The starting design is a 112-residue nanobody modelled against a ribosomal subunit interface protein from Prevotellaceae, or possibly one domain of that protein.

Target sequence: MEFKLKTNKFTATDKLVAYVEKKVAKLEKHDAVQRVELTLEVVKPETSKNKEARLNVVVAGRTIHAEKIADTFEEAVDLCVDVARRELAENKENHS

Starting design: EVQLVESGGGLVQAGGSLRLSCVASGIGEYTFSRAWYRQPPGNERDWVATIGFGKTEYADSVKGRFTVSRDNAKNTLYLQMNSLEPEDTATYYCWDKFNKIWGQGTLVTVSS

This is the structural model for those sequences.
Amino acid sequence: MEFKLKTNKFTATDKLVAYVEKKVAKLEKHDAVQRVELTLEVVKPETSKNKEARLNVVVAGRTIHAEKIADTFEEAVDLCVDVARRELAENKENHS
Amino acid sequence: EVQLVESGGGLVQAGGSLRLSCVASGIGEYTFSRAWYRQPPGNERDWVATIGFGKTEYADSVKGRFTVSRDNAKNTLYLQMNSLEPEDTATYYCWDKFNKIWGQGTLVTVSS
Repeated sequence: MEFKLKTNKFTATDKLVAYVEKKVAKLEKHDAVQRVELTLEVVKPETSKNKEARLNVVVAGRTIHAEKIADTFEEAVDLCVDVARRELAENKENHS
Repeated sequence: EVQLVESGGGLVQAGGSLRLSCVASGIGEYTFSRAWYRQPPGNERDWVATIGFGKTEYADSVKGRFTVSRDNAKNTLYLQMNSLEPEDTATYYCWDKFNKIWGQGTLVTVSS
């Protein structure tokens, strides 16, 4: 499994990068996963709940996409990873 | 959009140490799976070490002597080479697994 993190309009701290790496690594146990791309962005900077995560998980023949906004990037990433894990379980059942 | 540039190669006596650097250029992009390879004179390019997802793996011939590390702030991969032997003489290449790109290489010569 290959992983890329992209940050838009901000610089990620080492703590955030480590958190992201740890959470995305949970997808590695799904053998169907070929590539993971995560984009983090501050959206509407004058508002609360403005940390967006966009996750793409590439498997054979399709891409799983999740997009979440939260108060922190860590929460947005957690929500995205949870969506991807659920869909990987369903995809395994349908595309063996 | 990502370019890799290796540096830190040179001439060193057996038993010495060198640290190689691989700087990745790219706007707001972090890749997590990179590797070091080396090509001894007149030979094929051989795998040396890989870093990804908090894991490091090493070829048996370099275990205990070489260490990979990463500096996210500089988008730089390092290869710390200790206890160098003449057999370590090679051009060392950085590989980015996500982008499938090589650096230009940096020459390491270990003298007796």

Residues are numbered sequentially along each chain, not by an antibody scheme. The binder's CDR1 runs alongside the target's first strand, where binder Gly28, Tyr30 and Phe32 form backbone hydrogen bonds with target Thr7, Leu5 and Phe3, respectively. Binder Phe32 and, from CDR2, Phe53 reach between that strand and a helix carrying target Val17, Glu21 and Ala25. From CDR3, Phe98 lies across target Glu2, Phe3, Lys4, Arg35 and Glu37. Salt bridges join binder Glu29 to target Lys4 and binder Arg70 to target Glu21.

All structures and changes in binding described here are computed, and none has been checked by experiment. Each design is made from, and compared with, the best one so far, called the baseline.

## Design 1: F32Y

What does F32Y do in CDR1? Predicted binding is greatly reduced. Binder Phe32 nestles among target Phe3, Leu5, Val17 and Glu21, whereas the tyrosine variant has no reliable modelled position. The added hydroxyl may be hard to accommodate with the binder's present neighbouring residues.

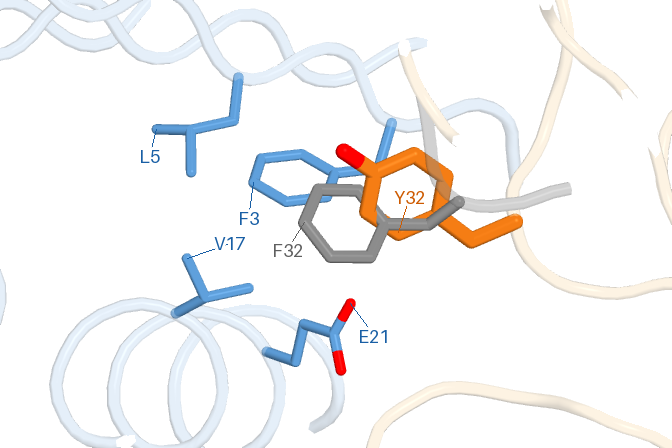
F32Y is shown with target Phe3, Leu5, Val17 and Glu21, with the old side chain gray, the new one orange and target residues blue. In every panel, a dashed line is a polar contact in that particular model; a bond that most other predictions lack is treated as absent in the text.

## Design 2: S33A

How does S33A, one position along, fare? It sharply reduces predicted binding. Binder Ser33 only grazes target Met1, yet removing its hydroxyl leaves the complex without a dependable model. So light a contact does not explain the loss.

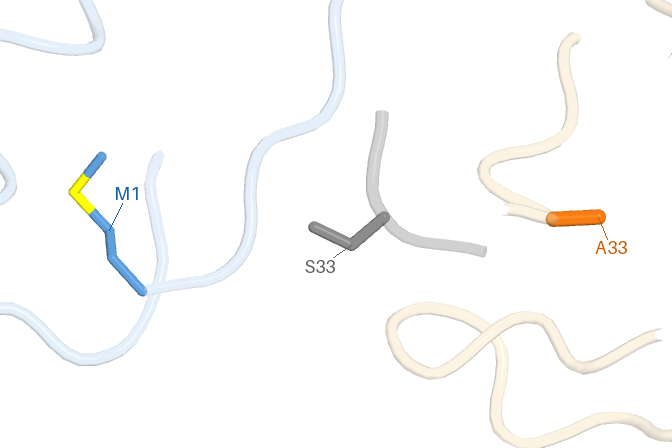
S33A is shown near target Met1, with the variant laid onto the baseline's pose.

## Design 3: F32E

What follows from F32E? Predicted binding is much reduced, and the binder cannot be placed with confidence. Glutamate would put a negative charge among target Phe3, Leu5 and Val17 and beside the acidic Glu21, probably a poor substitute for the ring.

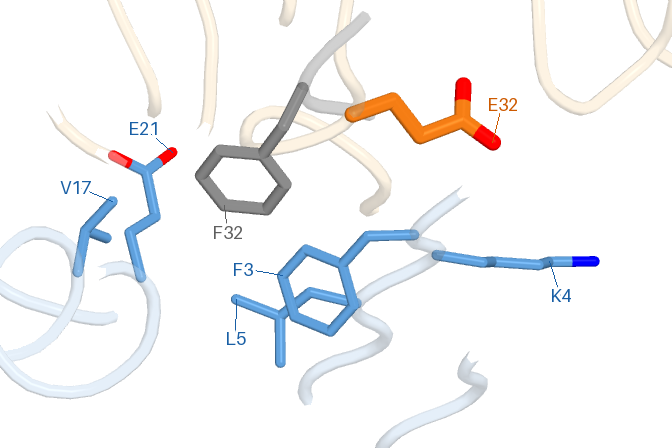
F32E is shown with target Phe3, Lys4, Leu5, Val17 and Glu21.

## Design 4: Y30I

What happens with Y30I in CDR1? Predicted binding improves, and this design becomes the baseline. Binder Ile30 keeps the backbone hydrogen bond and the packing with target Leu5, while giving up tyrosine's contact with target Thr7. A compact, hydrophobic, beta-branched side chain plausibly suits this strand-like pairing.

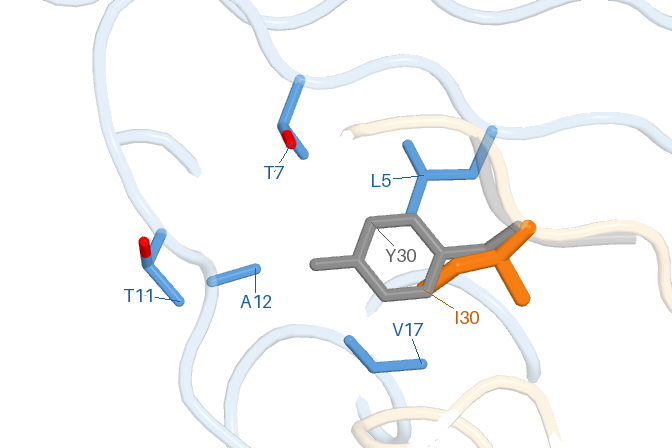
Y30I is shown with target Leu5, Thr7, Thr11, Ala12 and Val17.

## Design 5: I30T and F53I

How do I30T and F53I fare together? The pair reduces predicted binding. Binder Thr30 retains the backbone bond to target Leu5 but no longer packs against it. Binder Ile53 still meets target Met1, Phe3 and Ala25, trading Val24 for Glu21. Lost hydrophobic contact is a reasonable explanation, though either mutation could be responsible.

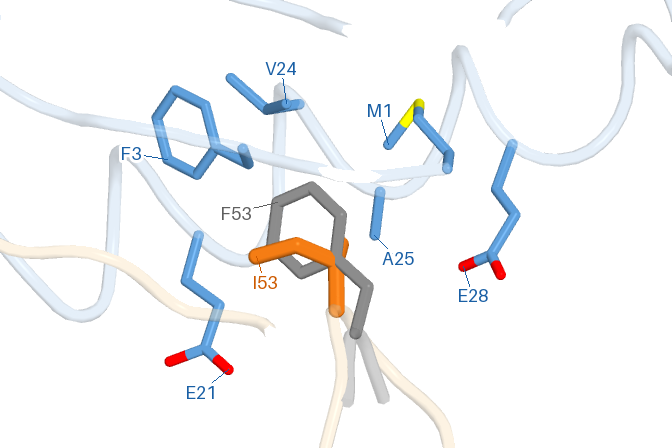
F53I is shown with target Met1, Phe3, Glu21, Val24, Ala25 and Glu28.

## Design 6: F32S and S33T

What comes of pairing F32S with S33T? Predicted binding is heavily reduced, with no trustworthy arrangement of the chains. Serine is too small to fill the space that binder Phe32 occupies between strand and helix. Threonine adds a branch where binder Ser33 brushes target Met1 and Glu2, and its share of the loss is unknown.

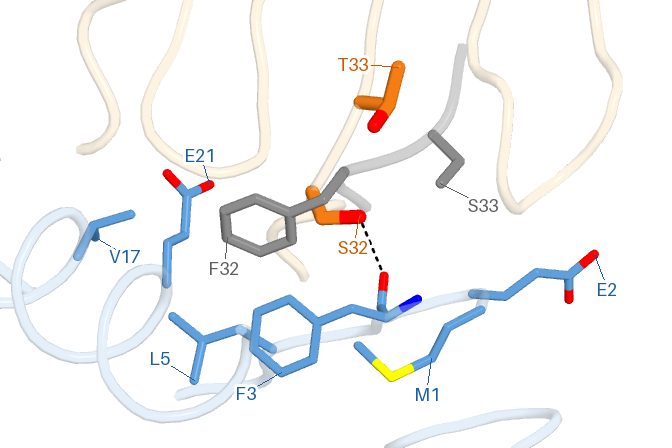
F32S and S33T are shown with target Met1, Glu2, Phe3, Leu5, Val17 and Glu21.

## Design 7: E29W and S33K

What is the effect of E29W with S33K? There is a large reduction in predicted binding. Binder Glu29 rests against target Lys6, so tryptophan removes a complementary charge, while lysine replaces the small Ser33 near the target's N-terminus. Both add bulk along the paired strand, but the model is too uncertain to show whether either crowds it.

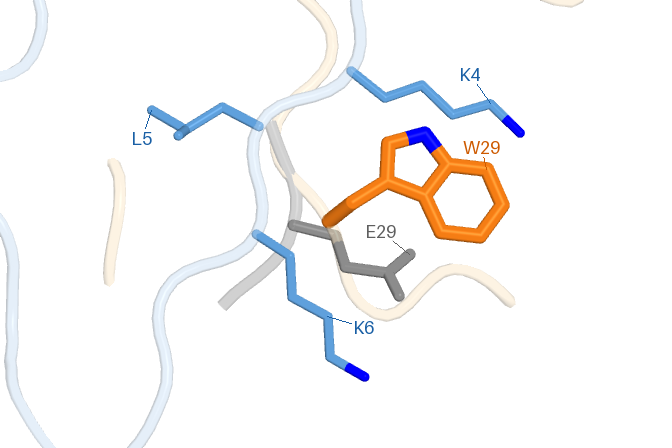
E29W is shown with target Lys4, Leu5 and Lys6.

## Design 8: F32L and F53W

How does the binder respond to F32L and F53W? Its predicted binding is greatly reduced, and no clear binding arrangement emerges. Both original phenylalanines touch target Phe3. Leucine may underfill the space at binder position 32, or tryptophan may be too large beside target Val24 and Ala25, even though both remain hydrophobic.

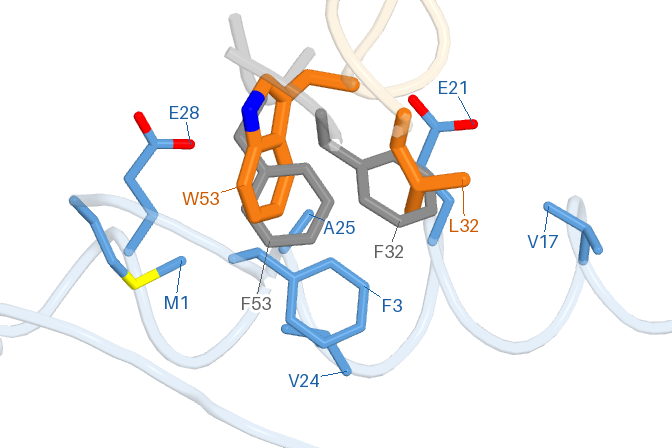
F32L and F53W are shown with target Met1, Phe3, Val17, Glu21, Val24, Ala25 and Glu28.

## Design 9: F32E and S33A

What happens when F32E and S33A are combined? Predicted binding is again sharply reduced, as with each alone in the starting design. The binder loses the ring against target Phe3 and the hydroxyl near target Met1 and Glu2, and its placement becomes unreliable. Carrying Ile30 does not compensate.

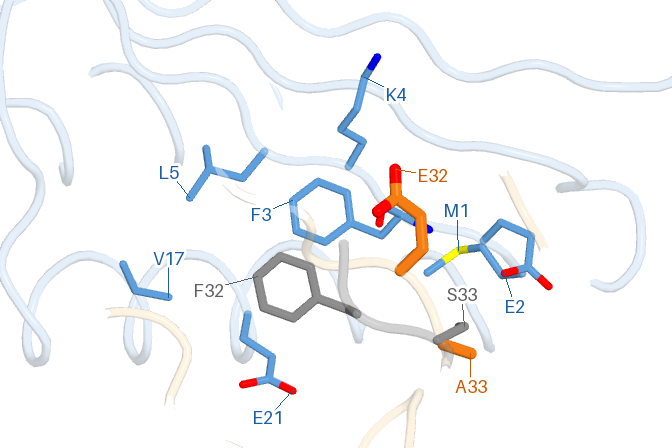
F32E and S33A are shown with target Met1 to Leu5, Val17 and Glu21, with the variant laid onto the baseline's pose.

## Design 10: K55R and F98I

What do K55R in CDR2 and F98I in CDR3 do? They greatly reduce predicted binding, leaving the docking uncertain. Binder Lys55 has no consistent target contact, whereas Phe98 spans target Glu2 to Lys4, Arg35 and Glu37. Losing that broad ring is the likelier cause, although the mutations are not tested separately.

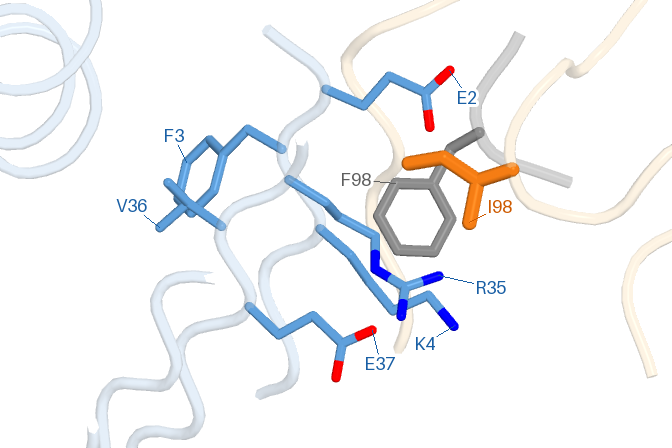
F98I is shown with target Glu2, Phe3, Lys4, Arg35, Val36 and Glu37.

## Design 11: F32Y and F53L

How does F32Y fare alongside F53L? Predicted binding is improved, and both mutations enter the baseline. Binder Tyr32 keeps the backbone bond to target Phe3 and the packing against Phe3 and Glu21. It lets go of target Leu5 and Val17 but gains a hydrogen bond to Glu21. Binder Leu53 stays against target Phe3, Val24 and Ala25, exchanging Met1 for Glu21.

The framework contacts shift too. Binder Asn72 leaves target Val17 and hydrogen-bonds to Glu21, binder Arg70 loses its salt bridge to Glu21, and binder Asp71 no longer sits near the like charge of target Asp14.

F32Y alone greatly reduces predicted binding in the starting design, so context matters. The smaller Leu53 may make room for the hydroxyl, but Ile30 is also present now and could contribute.

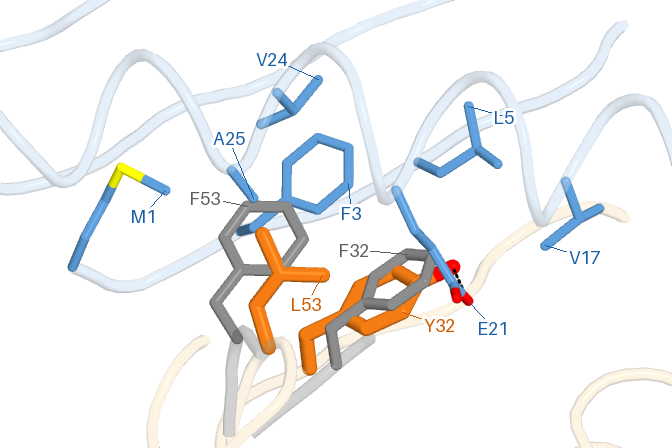
F32Y and F53L are shown with target Met1, Phe3, Leu5, Val17, Glu21, Val24 and Ala25.

## Design 12: S33T and F98L

What results from S33T with F98L? Predicted binding is strongly reduced, and the complex has no convincing model. Binder Ser33 skims the target's first three residues, while Phe98 covers the neighbouring strand surface. Leucine may not reproduce that flat contact, though the extra branch on threonine could also be at fault.

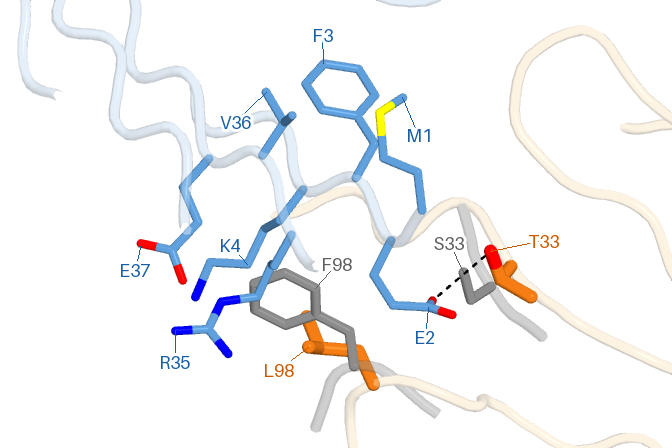
S33T and F98L are shown with target Met1 to Lys4 and Arg35 to Glu37.

## Design 13: Y32M and F98N

How do Y32M and F98N affect the design? The reduction in predicted binding is large. Methionine cannot replace binder Tyr32's hydrogen bond to target Glu21, and asparagine offers less surface than Phe98 toward target Arg35. With both rings gone from around target Phe3, the binder has no well-defined position.

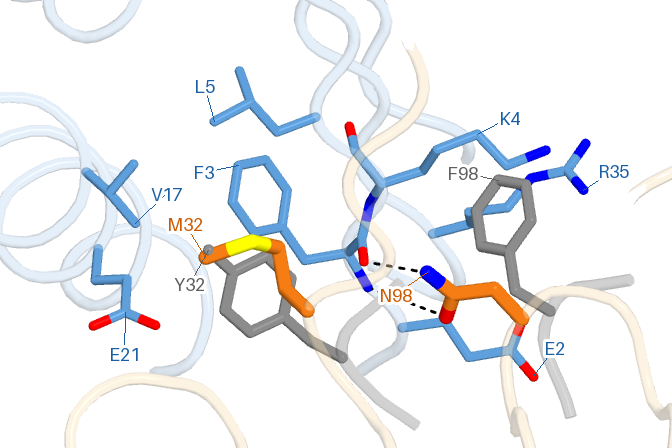
Y32M and F98N are shown with target Glu2 to Leu5, Val17, Glu21 and Arg35.

## Design 14: T31E

What does T31E do in CDR1? It reduces predicted binding. Binder Thr31 sits against target Lys4, and although glutamate might be expected to attract that lysine, it forms no salt bridge and only brushes Lys4 and Phe3. Threonine's close fit and preference for strands seem more useful here than an opposite charge.

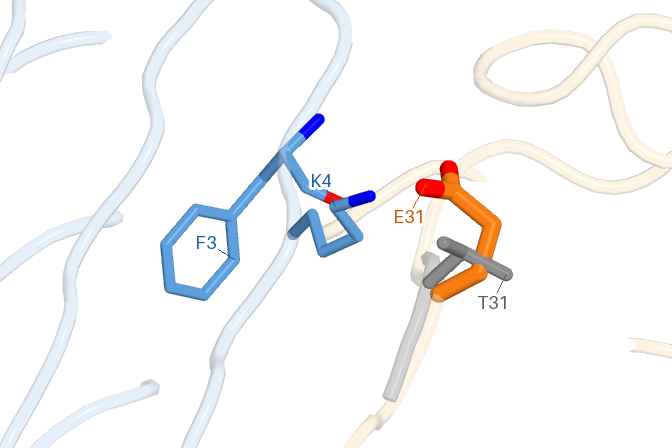
T31E is shown with target Phe3 and Lys4.

## Design 15: G54T and K100R

What follows from G54T in CDR2 and K100R in CDR3? Predicted binding is greatly improved, making this the new baseline. Neither original residue has a lasting target contact. Binder Thr54 now lies against target Glu28 on the helix and hydrogen-bonds to it. Binder Arg100 forms a salt bridge with target Glu2, despite coming near the positive target Arg35. Both mutations extend the interface to acidic residues, so the credit cannot be assigned to just one.

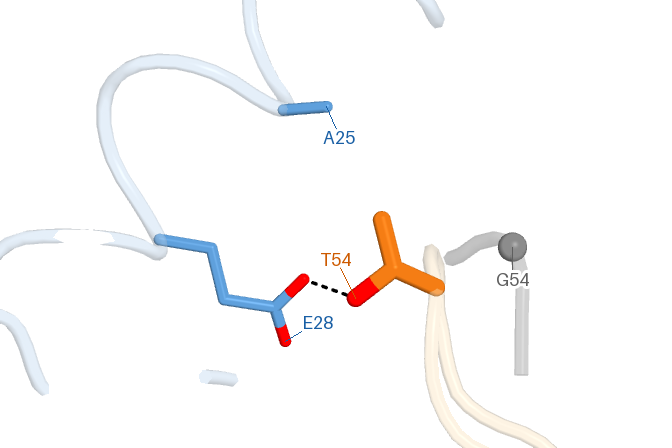
G54T is shown with target Ala25 and Glu28.

## Design 16: F98N

What does F98N do by itself? Predicted binding is reduced. Binder Asn98 hydrogen-bonds to the backbone of target Phe3 and still touches Lys4, but loses the ring's packing against Glu2, Phe3 and Arg35. Binder Arg100 gives up its salt bridge with target Glu2 and moves away from Arg35. Binder Lys97 gains a bridge to Glu2, and binder Glu29 shifts from target Lys6 to a bridge with Lys4. These new polar links apparently do not make up for what is lost.

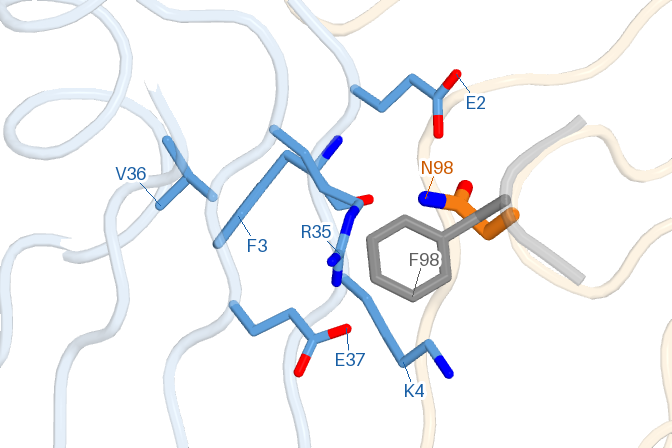
F98N is shown with target Glu2, Phe3, Lys4, Arg35, Val36 and Glu37.

## Design 17: G28E and Y32L

How do G28E and Y32L fare? They leave predicted binding much reduced and the binder's placement in doubt. Binder Gly28 makes a backbone bond with target Thr7, and a side chain there may restrict the loop. Leucine removes binder Tyr32's ring from target Phe3 and its hydroxyl from target Glu21. Either change could unsettle CDR1.

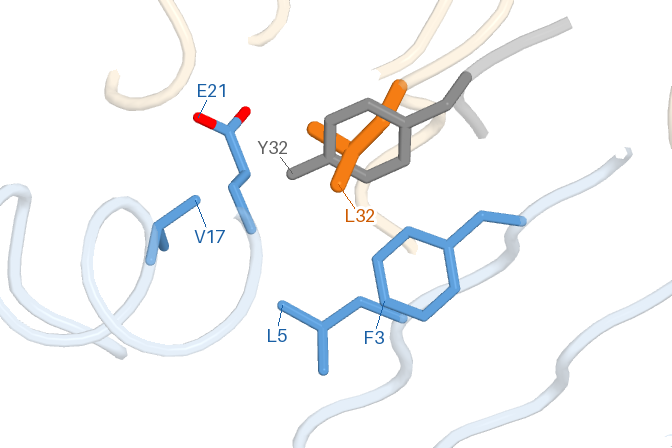
Y32L is shown with target Phe3, Leu5, Val17 and Glu21.

## Design 18: S33N

What is the effect of S33N? Predicted binding is essentially unchanged, so the baseline keeps serine. Binder Ser33 now rests on target Glu2, and asparagine preserves that contact while adding hydrogen bonds to the backbone of target Met1 and Phe3. The new bonds may only repay the cost of taking these polar groups out of water.

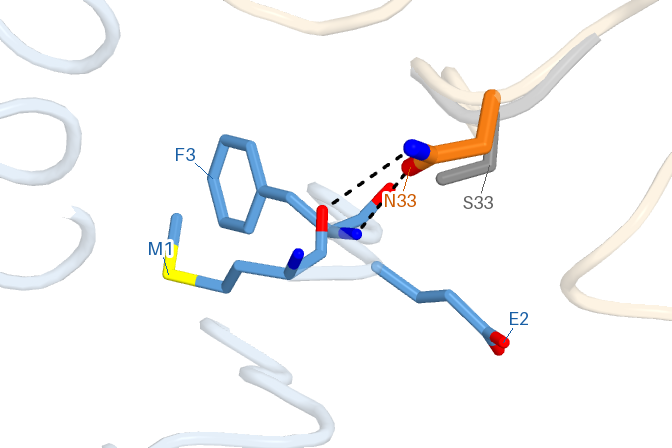
S33N is shown with target Met1, Glu2 and Phe3.

## Design 19: K97H and F98D

What happens with K97H and F98D in CDR3? Predicted binding is greatly reduced. Binder His97 touches target Glu2, as lysine does, and adds a hydrogen bond to it. Binder Asp98, however, loses the ring's packing and sets a negative charge near that same glutamate. Binder Arg100 parts from target Glu2 and Arg35, while binder Glu29 gains a salt bridge with target Lys4. Lost packing and repulsion at position 98 are plausible causes, though K97H is not tested alone.

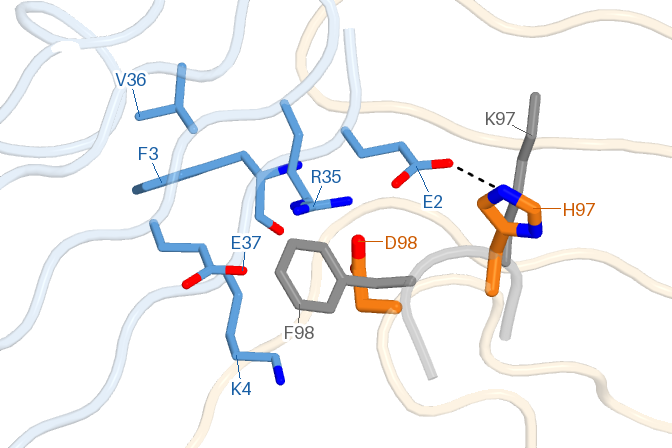
K97H and F98D are shown with target Glu2, Phe3, Lys4, Arg35, Val36 and Glu37.

## What the target wants

The best design overall is design 15, which carries Y30I, F32Y, F53L, G54T and K100R. Its predicted binding is greatly improved over the start, and its interface is modelled with confidence.

Final design: EVQLVESGGGLVQAGGSLRLSCVASGIGEITYSRAWYRQPPGNERDWVATIGLTKTEYADSVKGRFTVSRDNAKNTLYLQMNSLEPEDTATYYCWDKFNRIWGQGTLVTVSS

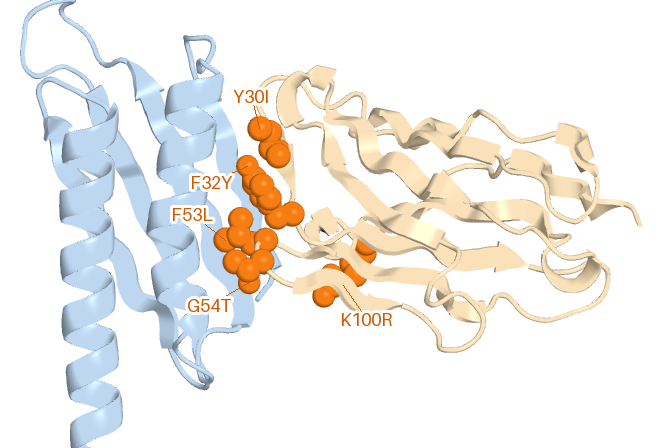
The final complex is shown with the target pale blue, the binder pale orange and the side chains that differ from the start as orange spheres.

The predictions favor a binder whose CDR1 pairs with the target's first strand, through backbone bonds from binder positions 28, 30 and 32 to target Thr7, Leu5 and Phe3. Along it, they favor a compact hydrophobic isoleucine at 30, which touches target Val17 in the final model, threonine at 31, and a small polar serine or asparagine at 33.

Aromatic rings at binder positions 32 and 98 appear central, flanking target Phe3. Phenylalanine is preferred at 98, while tyrosine at 32 is favored in the company of Ile30 and Leu53, the latter lying against target Val24 and Ala25. Around this core, the models favor partners for the target's glutamates: binder Tyr32 and Asn72 for Glu21, Thr54 for Glu28 and Arg100 for Glu2.

The predictions argue against non-aromatic residues at binder positions 32 and 98, acidic ones at 31, 32 and 98, and alanine at 33. Added bulk at 28, 29 and 53 is suspect, though tested only in combination. A new hydrogen bond or salt bridge is most promising when the existing packing stays in place.